Designing a minibinder against a periplasmic heavy metal sensor

The target is a periplasmic heavy metal sensor from Flavobacteriaceae.

Target sequence: MKAILNILFALFLMNISLGQTSQEKIFEDNPPHQPPAIFAASMPPCLIGVANQYGEVLGVSELTLKEAKAFITEVHAKVPEFKQRVRKLELQLVQASKDEKYDVYEKLLRELSEVKIEASLFHESLVKRARKKFMPKDVGILDRFIVNNQEEFMKGPKLNK

Starting binder sequence: SDKKELKRGLRLMKGLFMLAILKNGEYSEKSGEKYFKDAKEEAKRRFPKQAKKIDKYGERYFELVKKAYDKYDYADDFLDAIYNIDVDDLVD

Here is the predicted structure of the unmutated complex.
């Protein structure tokens, strides 16, 4: 579960990790095992990310590889805004809980949920567009790869230090 | 073009490396070197005209992988780092 979620999450997060604020760097230097999610639901590896990482191995067309890279660029342009909005609301939730302002806490939680829904719908709109832009044969190859490797994606590798 | 074929070779190398990690379910300093060597040699076999450059830029990629391995204690952070290294950008 974690590795698949983190791979999808990583495609959205890594583009700004080098430009993170000092608070985000501190968080990363002593990270929880699950970084903050910007999506309303857990998702398997997305078609766009799999095409970008494995497309050459899988023999997908140059058209599909080119489109996958373009979609990744769109993701990277938008994700920092969602991350900032989610992180701001999460910090406000912590403060409202500490202050025992429970009506404020509920309002912030509802607002956070709406931001995550917006991010999830944005992501799905990109996947929907990618399914139309990718060569149909390549979509089939990518979908089968995701299904055939779902257990490995869900487990993630052990890092043996 | 030669540059386009080199980039295809490097993408193949990275994809095979990442596939080996996925399928074997583990990564160590020793296994990482084996996965990478095997991936690079296969990429060189499929793009033989680019073999010397695949060696050169492949080693640049693997140096970044080793840095990520040293920096990160958790698999998720390590994988994030290496998945987001774009090998196209390593080519001069």
């Amino acid at each position: 579960m974690k590795a698949i979620l983190n791979i999808l999450f990583a495609l959205f997060l890594m583009n700004i990790s080098l430009g993170q604020t000092s608070q985000e760097k501190i968080f990363e230097d002593n990270p929880p095992h699950q970084p903050p999610a910007i999506f309303a639901a857990s998702m398997p590896p997305c078609l766009i990310g799999v095409a970008n990482q494995y497309g050459e191995v899988l023999g997908v067309s140059e058209l599909t590889l080119k489109e996958a890279k373009a979609f990744i660029t769109e993701v990277h342009a938008k994700v920092p805004e969602f991350k900032q909005r989610v992180r701001k609301l999460e910090l406000q939730l912590v403060q409202a809980s500490k202050d025992e302002k429970y009506d404020v806490y509920e309002k912030l939680l509802r607002e956070l949920s709406e931001v995550k829904i917006e991010a999830s719908l944005f992501h799905e709109s990109l996947v929907k567009r990618a399914r139309k832009k990718f060569m149909p044969k390549d979509v089939g190859i990518l979908d089968r790869f995701i299904v055939n490797n779902q257990e490995e994606f869900m487990k993630g590798p052990k890092l043996n230090k | 073009s030669d540059k386009k074929e080199l980039k295809r070779g490097l993408r193949l190398m990275k994809g095979l490396f990442m596939l080996a990690i996925l399928k074997n379910g583990e990564y160590s300093e020793k296994s990482g070197e084996k996965y990478f060597k095997d991936a690079k040699e296969e990429a060189k076999r499929r793009f033989p005209k680019q073999a010397k450059k695949i060696d050169k830029y492949g080693e640049r990629y693997f140096e970044l992988v080793k840095k990520a391995y040293d920096k990160y204690d958790y698999a998720d952070d390590f994988l994030d780092a290496i998945y987001n290294i774009d090998v196209d950008d390593l080519v001069d």

Every structure and effect on binding here comes from predicting and scoring the interface, not from measurement.

Problem: With the starting binder as the baseline, what follows from changing Asp76 to Asn and Tyr83 to Leu?

Solution: The mutant is predicted to bind far worse. In the baseline's fourth helix, Asp76 hydrogen-bonds to target Asn6, while Tyr83 rests against target Gln53 and bonds to it through the backbone. Losing the charge or the ring may unsettle this helix, but the mutant cannot be placed reliably.

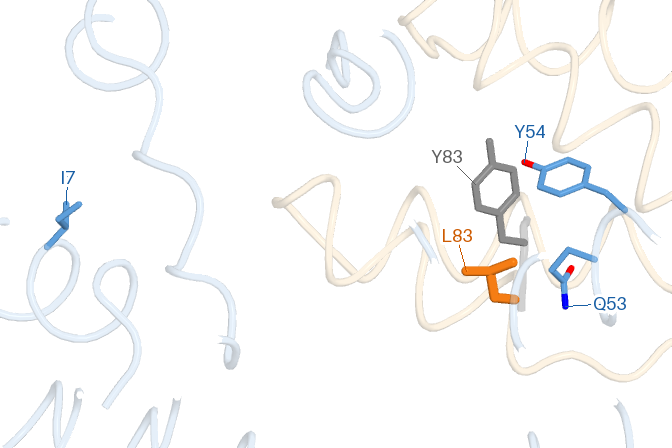
Tyr83 to Leu, with the old side chain gray, the new one orange, and target Ile7, Gln53 and Tyr54 blue. These views use one predicted model apiece and draw its polar contacts as dashes; some don't hold up in repeat predictions, and the text doesn't count them.

Problem: What if binder Leu12 changes to Glu, Tyr69 to Lys and Tyr74 to Gln?

Solution: By the score this is far inferior, with no dependable pose. Leu12 lies against target Glu56 and Val57, Tyr69 against target Leu159 and Lys161, and Tyr74 against target His33. The first two changes put like charges together, a plausible cause, and Tyr69's hydrogen bond to the target's Asn160 backbone is also at stake.

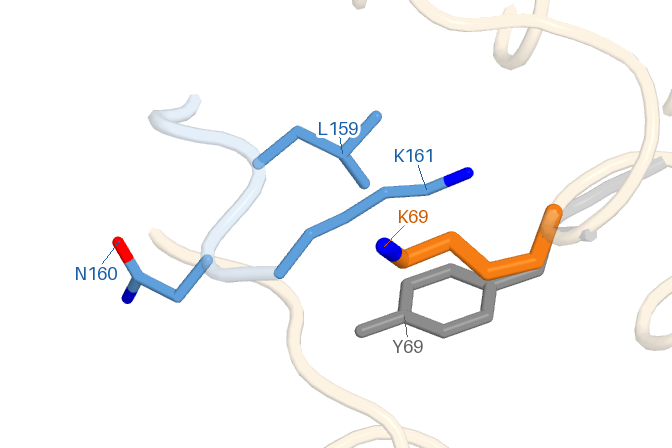
Tyr69 to Lys, overlaid on the baseline pose beside target Leu159, Asn160 and Lys161.

Problem: How does the binder's first helix take Arg8 to Glu and Met18 to Phe?

Solution: Predicted binding is far worse, and the placement uncertain. Arg8 forms salt bridges with target Glu56 and Glu62, and Met18 sits against target Gln53 and Tyr54. Reversing the charge probably turns attraction into repulsion, though the rigid ring may contribute.

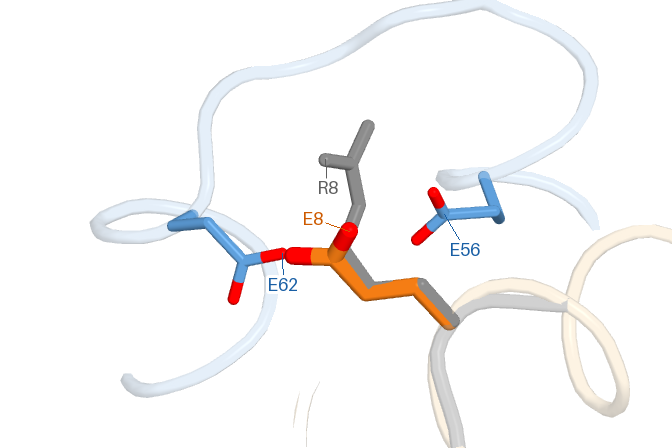
Arg8 to Glu, overlaid on the baseline pose near target Glu56 and Glu62.

Problem: What comes of changing binder Leu12 to Ile, Asp70 to Glu and Tyr74 to Glu?

Solution: The score is about level, and the baseline stays. Ile12 keeps target Glu56 but loses Val57, position 70 still only grazes target Lys161, and Glu74 gives up target His33. Binder Arg11 gains a salt bridge to target Glu56, perhaps offsetting these losses.

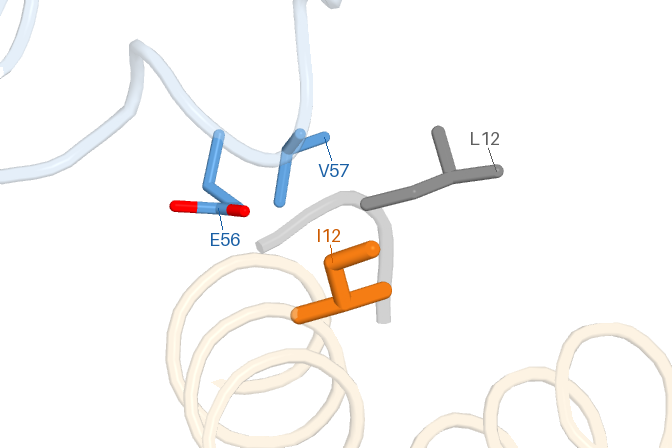
Leu12 to Ile beside target Glu56 and Val57.

Problem: How does the binder fare with Leu19 to Gln and Ala75 to Leu?

Solution: It is far inferior by the score and has no reliable placement. Leu19 meets target Phe145, a greasy partner that probably suits a polar amide poorly. Ala75 just brushes target Pro157 and Leu159, where leucine may lack room.

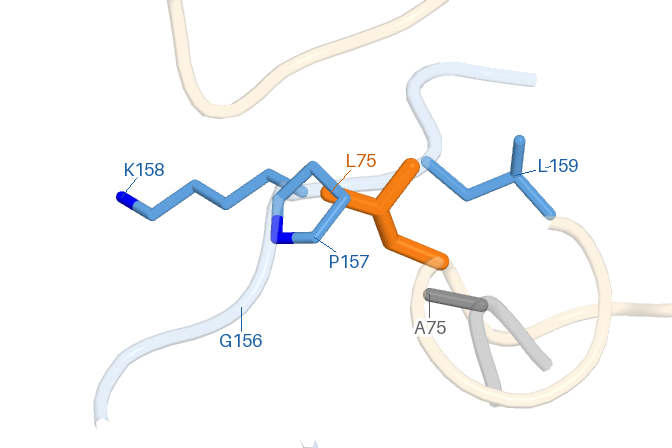
Ala75 to Leu, overlaid on the baseline pose along target Gly156 to Leu159.

Problem: What do Tyr74 to Asp and Asp88 to Glu do in the binder's loops?

Solution: This mutant is predicted to bind better and becomes the baseline. Asp74 leaves target His33 and only skims Leu159, while Glu88 preserves the salt bridge to target Lys69. Elsewhere, binder Arg11 gains salt bridges to target Glu56 and Glu62. That pairing may explain the gain, since the changed residues' own contacts do not.

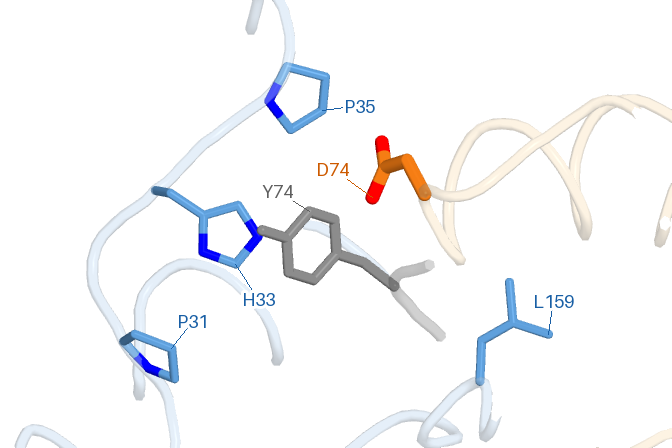
Tyr74 to Asp with target Pro31, His33, Pro35 and Leu159.

Problem: What happens when binder Arg11 changes to Tyr and Tyr27 to Gln?

Solution: The mutant is far inferior by the score, its pose unresolved. Tyrosine cannot reproduce Arg11's salt bridges to target Glu56 and Glu62. Tyr27 pairs backbone to backbone with target Lys158 and Asn160 and leans on Leu159, so its ring may steady that pairing.

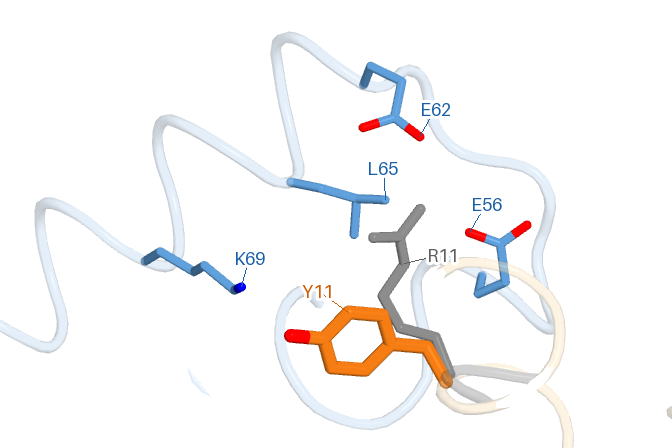
Arg11 to Tyr, overlaid on the baseline pose near target Glu56, Glu62, Leu65 and Lys69.

Problem: And if binder Ile21 changes to Leu and Tyr27 to Arg?

Solution: Binding is predicted to be far worse, and no trustworthy complex emerges. Ile21 fits against target Pro157 and Tyr27 against target Leu159. Different branching could spoil the first fit, while arginine brings positive charge near the target's Lys158.

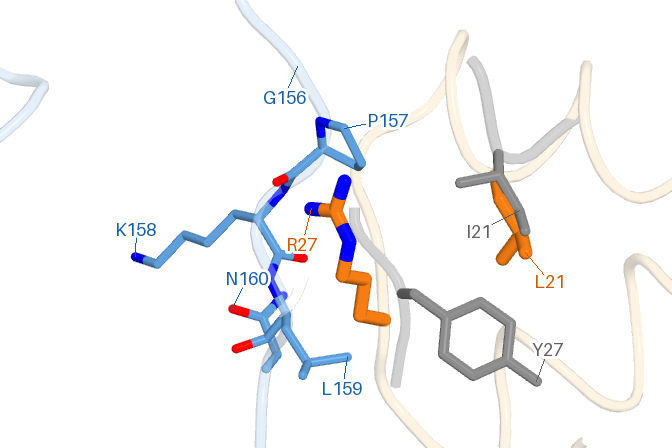
Tyr27 to Arg and Ile21 to Leu, overlaid on the baseline pose along target Gly156 to Asn160.

Problem: What is the effect of binder Lys4 to Asn, Lys23 to Asp and Asp86 to Ser?

Solution: The result is far inferior by the score, with no settled pose. In the baseline, Lys4 touches target Glu62, Lys23 bonds to target Asn149 and Glu152, and Asp86 pairs with target Lys69. Each change removes a complementary charge, and Asp23 may also repel target Glu152.

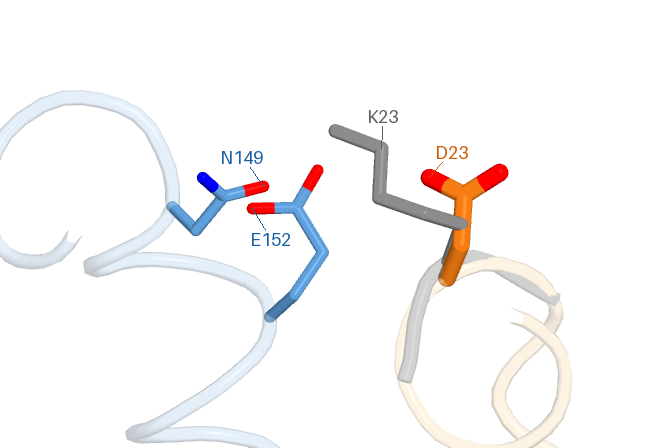
Lys23 to Asp, overlaid on the baseline pose beside target Asn149 and Glu152.

Problem: How do binder Leu19 to Thr and Glu26 to Asp compare with the baseline?

Solution: Together they are predicted to bind far worse, leaving the pose in doubt. Leu19 nestles against target Tyr54 and Phe145, and Glu26 hydrogen-bonds to target Asn160. Both replacements are shorter and may fail to reach.

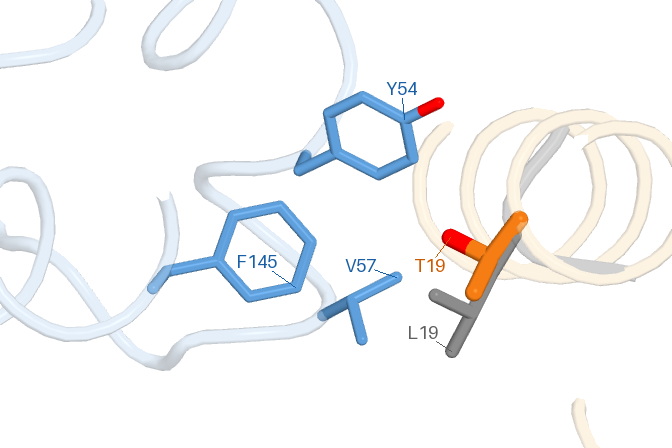
Leu19 to Thr, overlaid on the baseline pose among target Tyr54, Val57 and Phe145.

Problem: What about binder Lys4 to Arg, Met18 to Leu and Lys66 to Glu?

Solution: This mutant is superior by the score and becomes the baseline. Where Met18 touches target Tyr54, Leu18 also reaches Gln53. Arg4 only grazes target Glu62, and position 66 has no lasting contact either way. Binder Lys14 gains a hydrogen bond to target Gln53, and binder Ala75 settles onto target Pro157. Branched leucine may seat the helix more snugly, but the three changes share the credit.

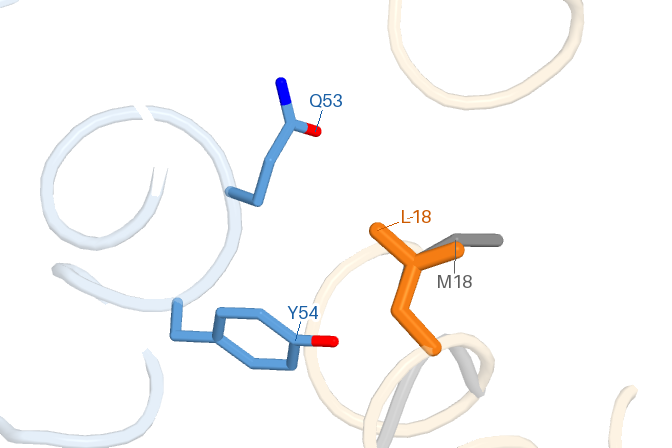
Met18 to Leu beside target Gln53 and Tyr54.

Problem: What follows from binder Lys14 to Tyr and Leu18 to Tyr?

Solution: Predicted binding is essentially unchanged, so neither is kept. Tyr14 trades the hydrogen bond to target Gln53 for one to the Asn52 backbone and lies against Gln53. Tyr18 retains target Gln53 and Tyr54. This patch seems to accept rings without rewarding them.

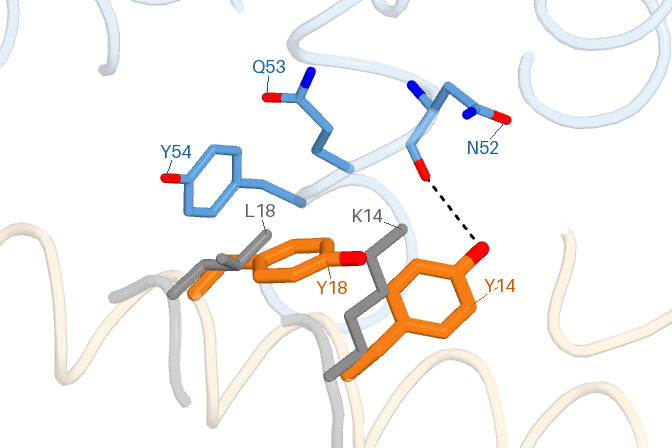
Leu18 to Tyr and Lys14 to Tyr with target Asn52, Gln53 and Tyr54.

Problem: How does the binder respond to Leu18 to Phe and Leu22 to Arg?

Solution: It is far inferior by the score. Phe18 keeps target Gln53 and Tyr54, but Arg22 holds only target Phe153, whereas leucine also covers Asn149 and Glu152. The binder shifts, losing Lys14's hydrogen bond and Ala75's contact with target Pro157. Since tyrosine is tolerated at 18, the charge at 22 is the likelier culprit, though it is not tested alone.

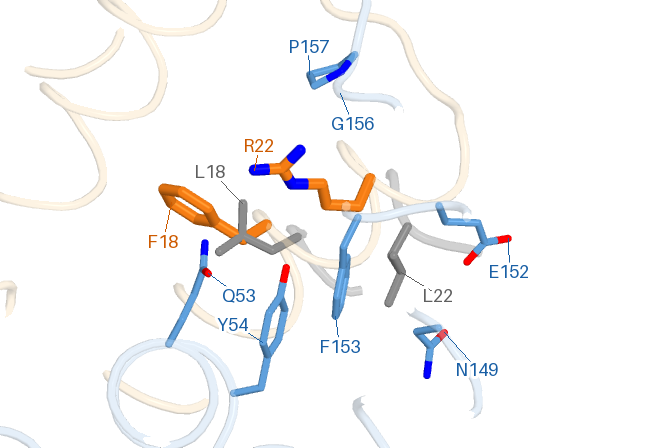
Leu22 to Arg and Leu18 to Phe with target Gln53, Tyr54, Asn149, Glu152 and Phe153.

Problem: What if binder Arg8 changes to Asn and Tyr27 to Leu?

Solution: Far worse binding is predicted, with no convincing placement. Asparagine cannot supply Arg8's salt bridge to target Glu56. Leucine, though hydrophobic, may not cover target Leu159 as the broad ring does.

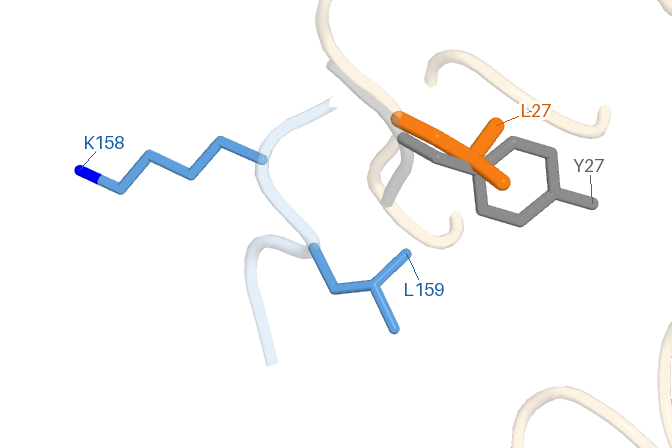
Tyr27 to Leu, overlaid on the baseline pose beside target Lys158 and Leu159.

Problem: Where do binder Lys14 to Leu, Leu16 to Ala and Asp86 to Ser lead?

Solution: The mutant is inferior by the score. Leu14 loses the hydrogen bond to target Gln53, Ala16 scarcely reaches target Val57, and Ser86 drops the salt bridge to target Lys69. The pose moves, and binder Arg11 loses its bridge to target Glu62. New contacts, such as binder Lys67 on target Phe27, apparently fail to compensate.

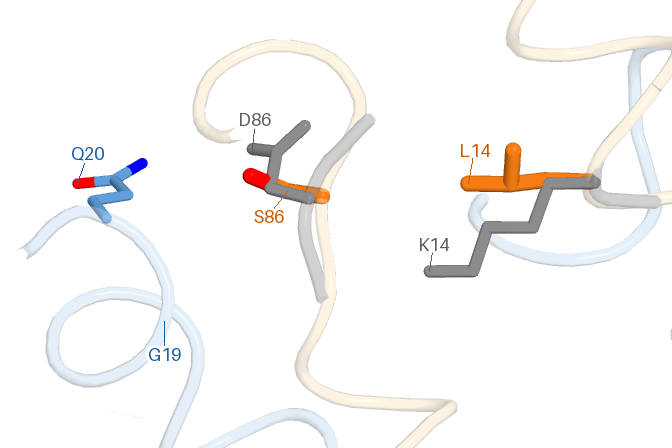
Asp86 to Ser and Lys14 to Leu, with the baseline overlaid on the new pose and target Gly19 and Gln20 drawn.

Problem: What results from binder Leu16 to Met, Leu19 to Gly and Tyr27 to Ser?

Solution: The mutant is predicted to bind far worse and cannot be positioned with confidence. Leu16 covers target Val57, Leu19 target Tyr54 and Phe145, and Tyr27 target Leu159. Glycine and serine remove much of this nonpolar surface, and glycine may also loosen the helix.

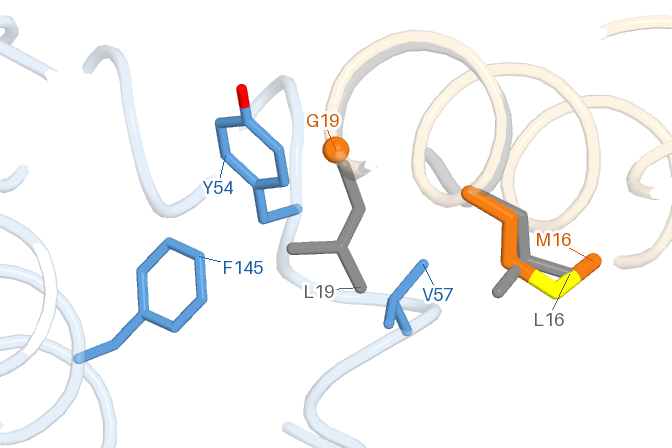
Leu19 to Gly and Leu16 to Met, overlaid on the baseline pose among target Tyr54, Val57 and Phe145.

The best design overall carries Lys4 to Arg, Met18 to Leu, Lys66 to Glu, Tyr74 to Asp and Asp88 to Glu. It is predicted to bind far better than the start, with a confidently modelled interface.

Final sequence: SDKRELKRGLRLMKGLFLLAILKNGEYSEKSGEKYFKDAKEEAKRRFPKQAKKIDKYGERYFELVEKAYDKYDDADDFLDAIYNIDVEDLVD

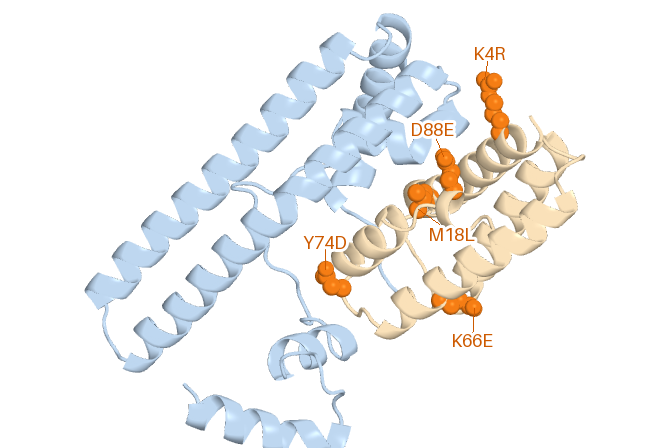
The final complex, with the target pale blue, the binder pale orange and the changed side chains as orange spheres.

The predictions favor a first helix with arginines at 8 and 11 facing the target's acidic Glu56 and Glu62 patch. They also favor leucines at binder positions 12 and 16 on target Val57, at 18 and 19 around target Tyr54 and Phe145, and at 22 by target Phe153. Binder Lys14 and Lys23 add hydrogen bonds to target Gln53 and Asn149.

Along target Pro157 to Lys161, the favored binder offers backbone pairing from Gly25 and Tyr27, nonpolar surface from Ile21, Tyr27, Tyr69, Ala75, Phe78 and Leu79, and a salt bridge from Asp73. Acids at binder 86 and 88 meet target Lys69, while binder position 74 needs no ring.

Because the changes come in groups, single-position lessons remain inferences. The predictions argue against placing like charges together, shrinking the central leucines or making them polar, and replacing binder Tyr27.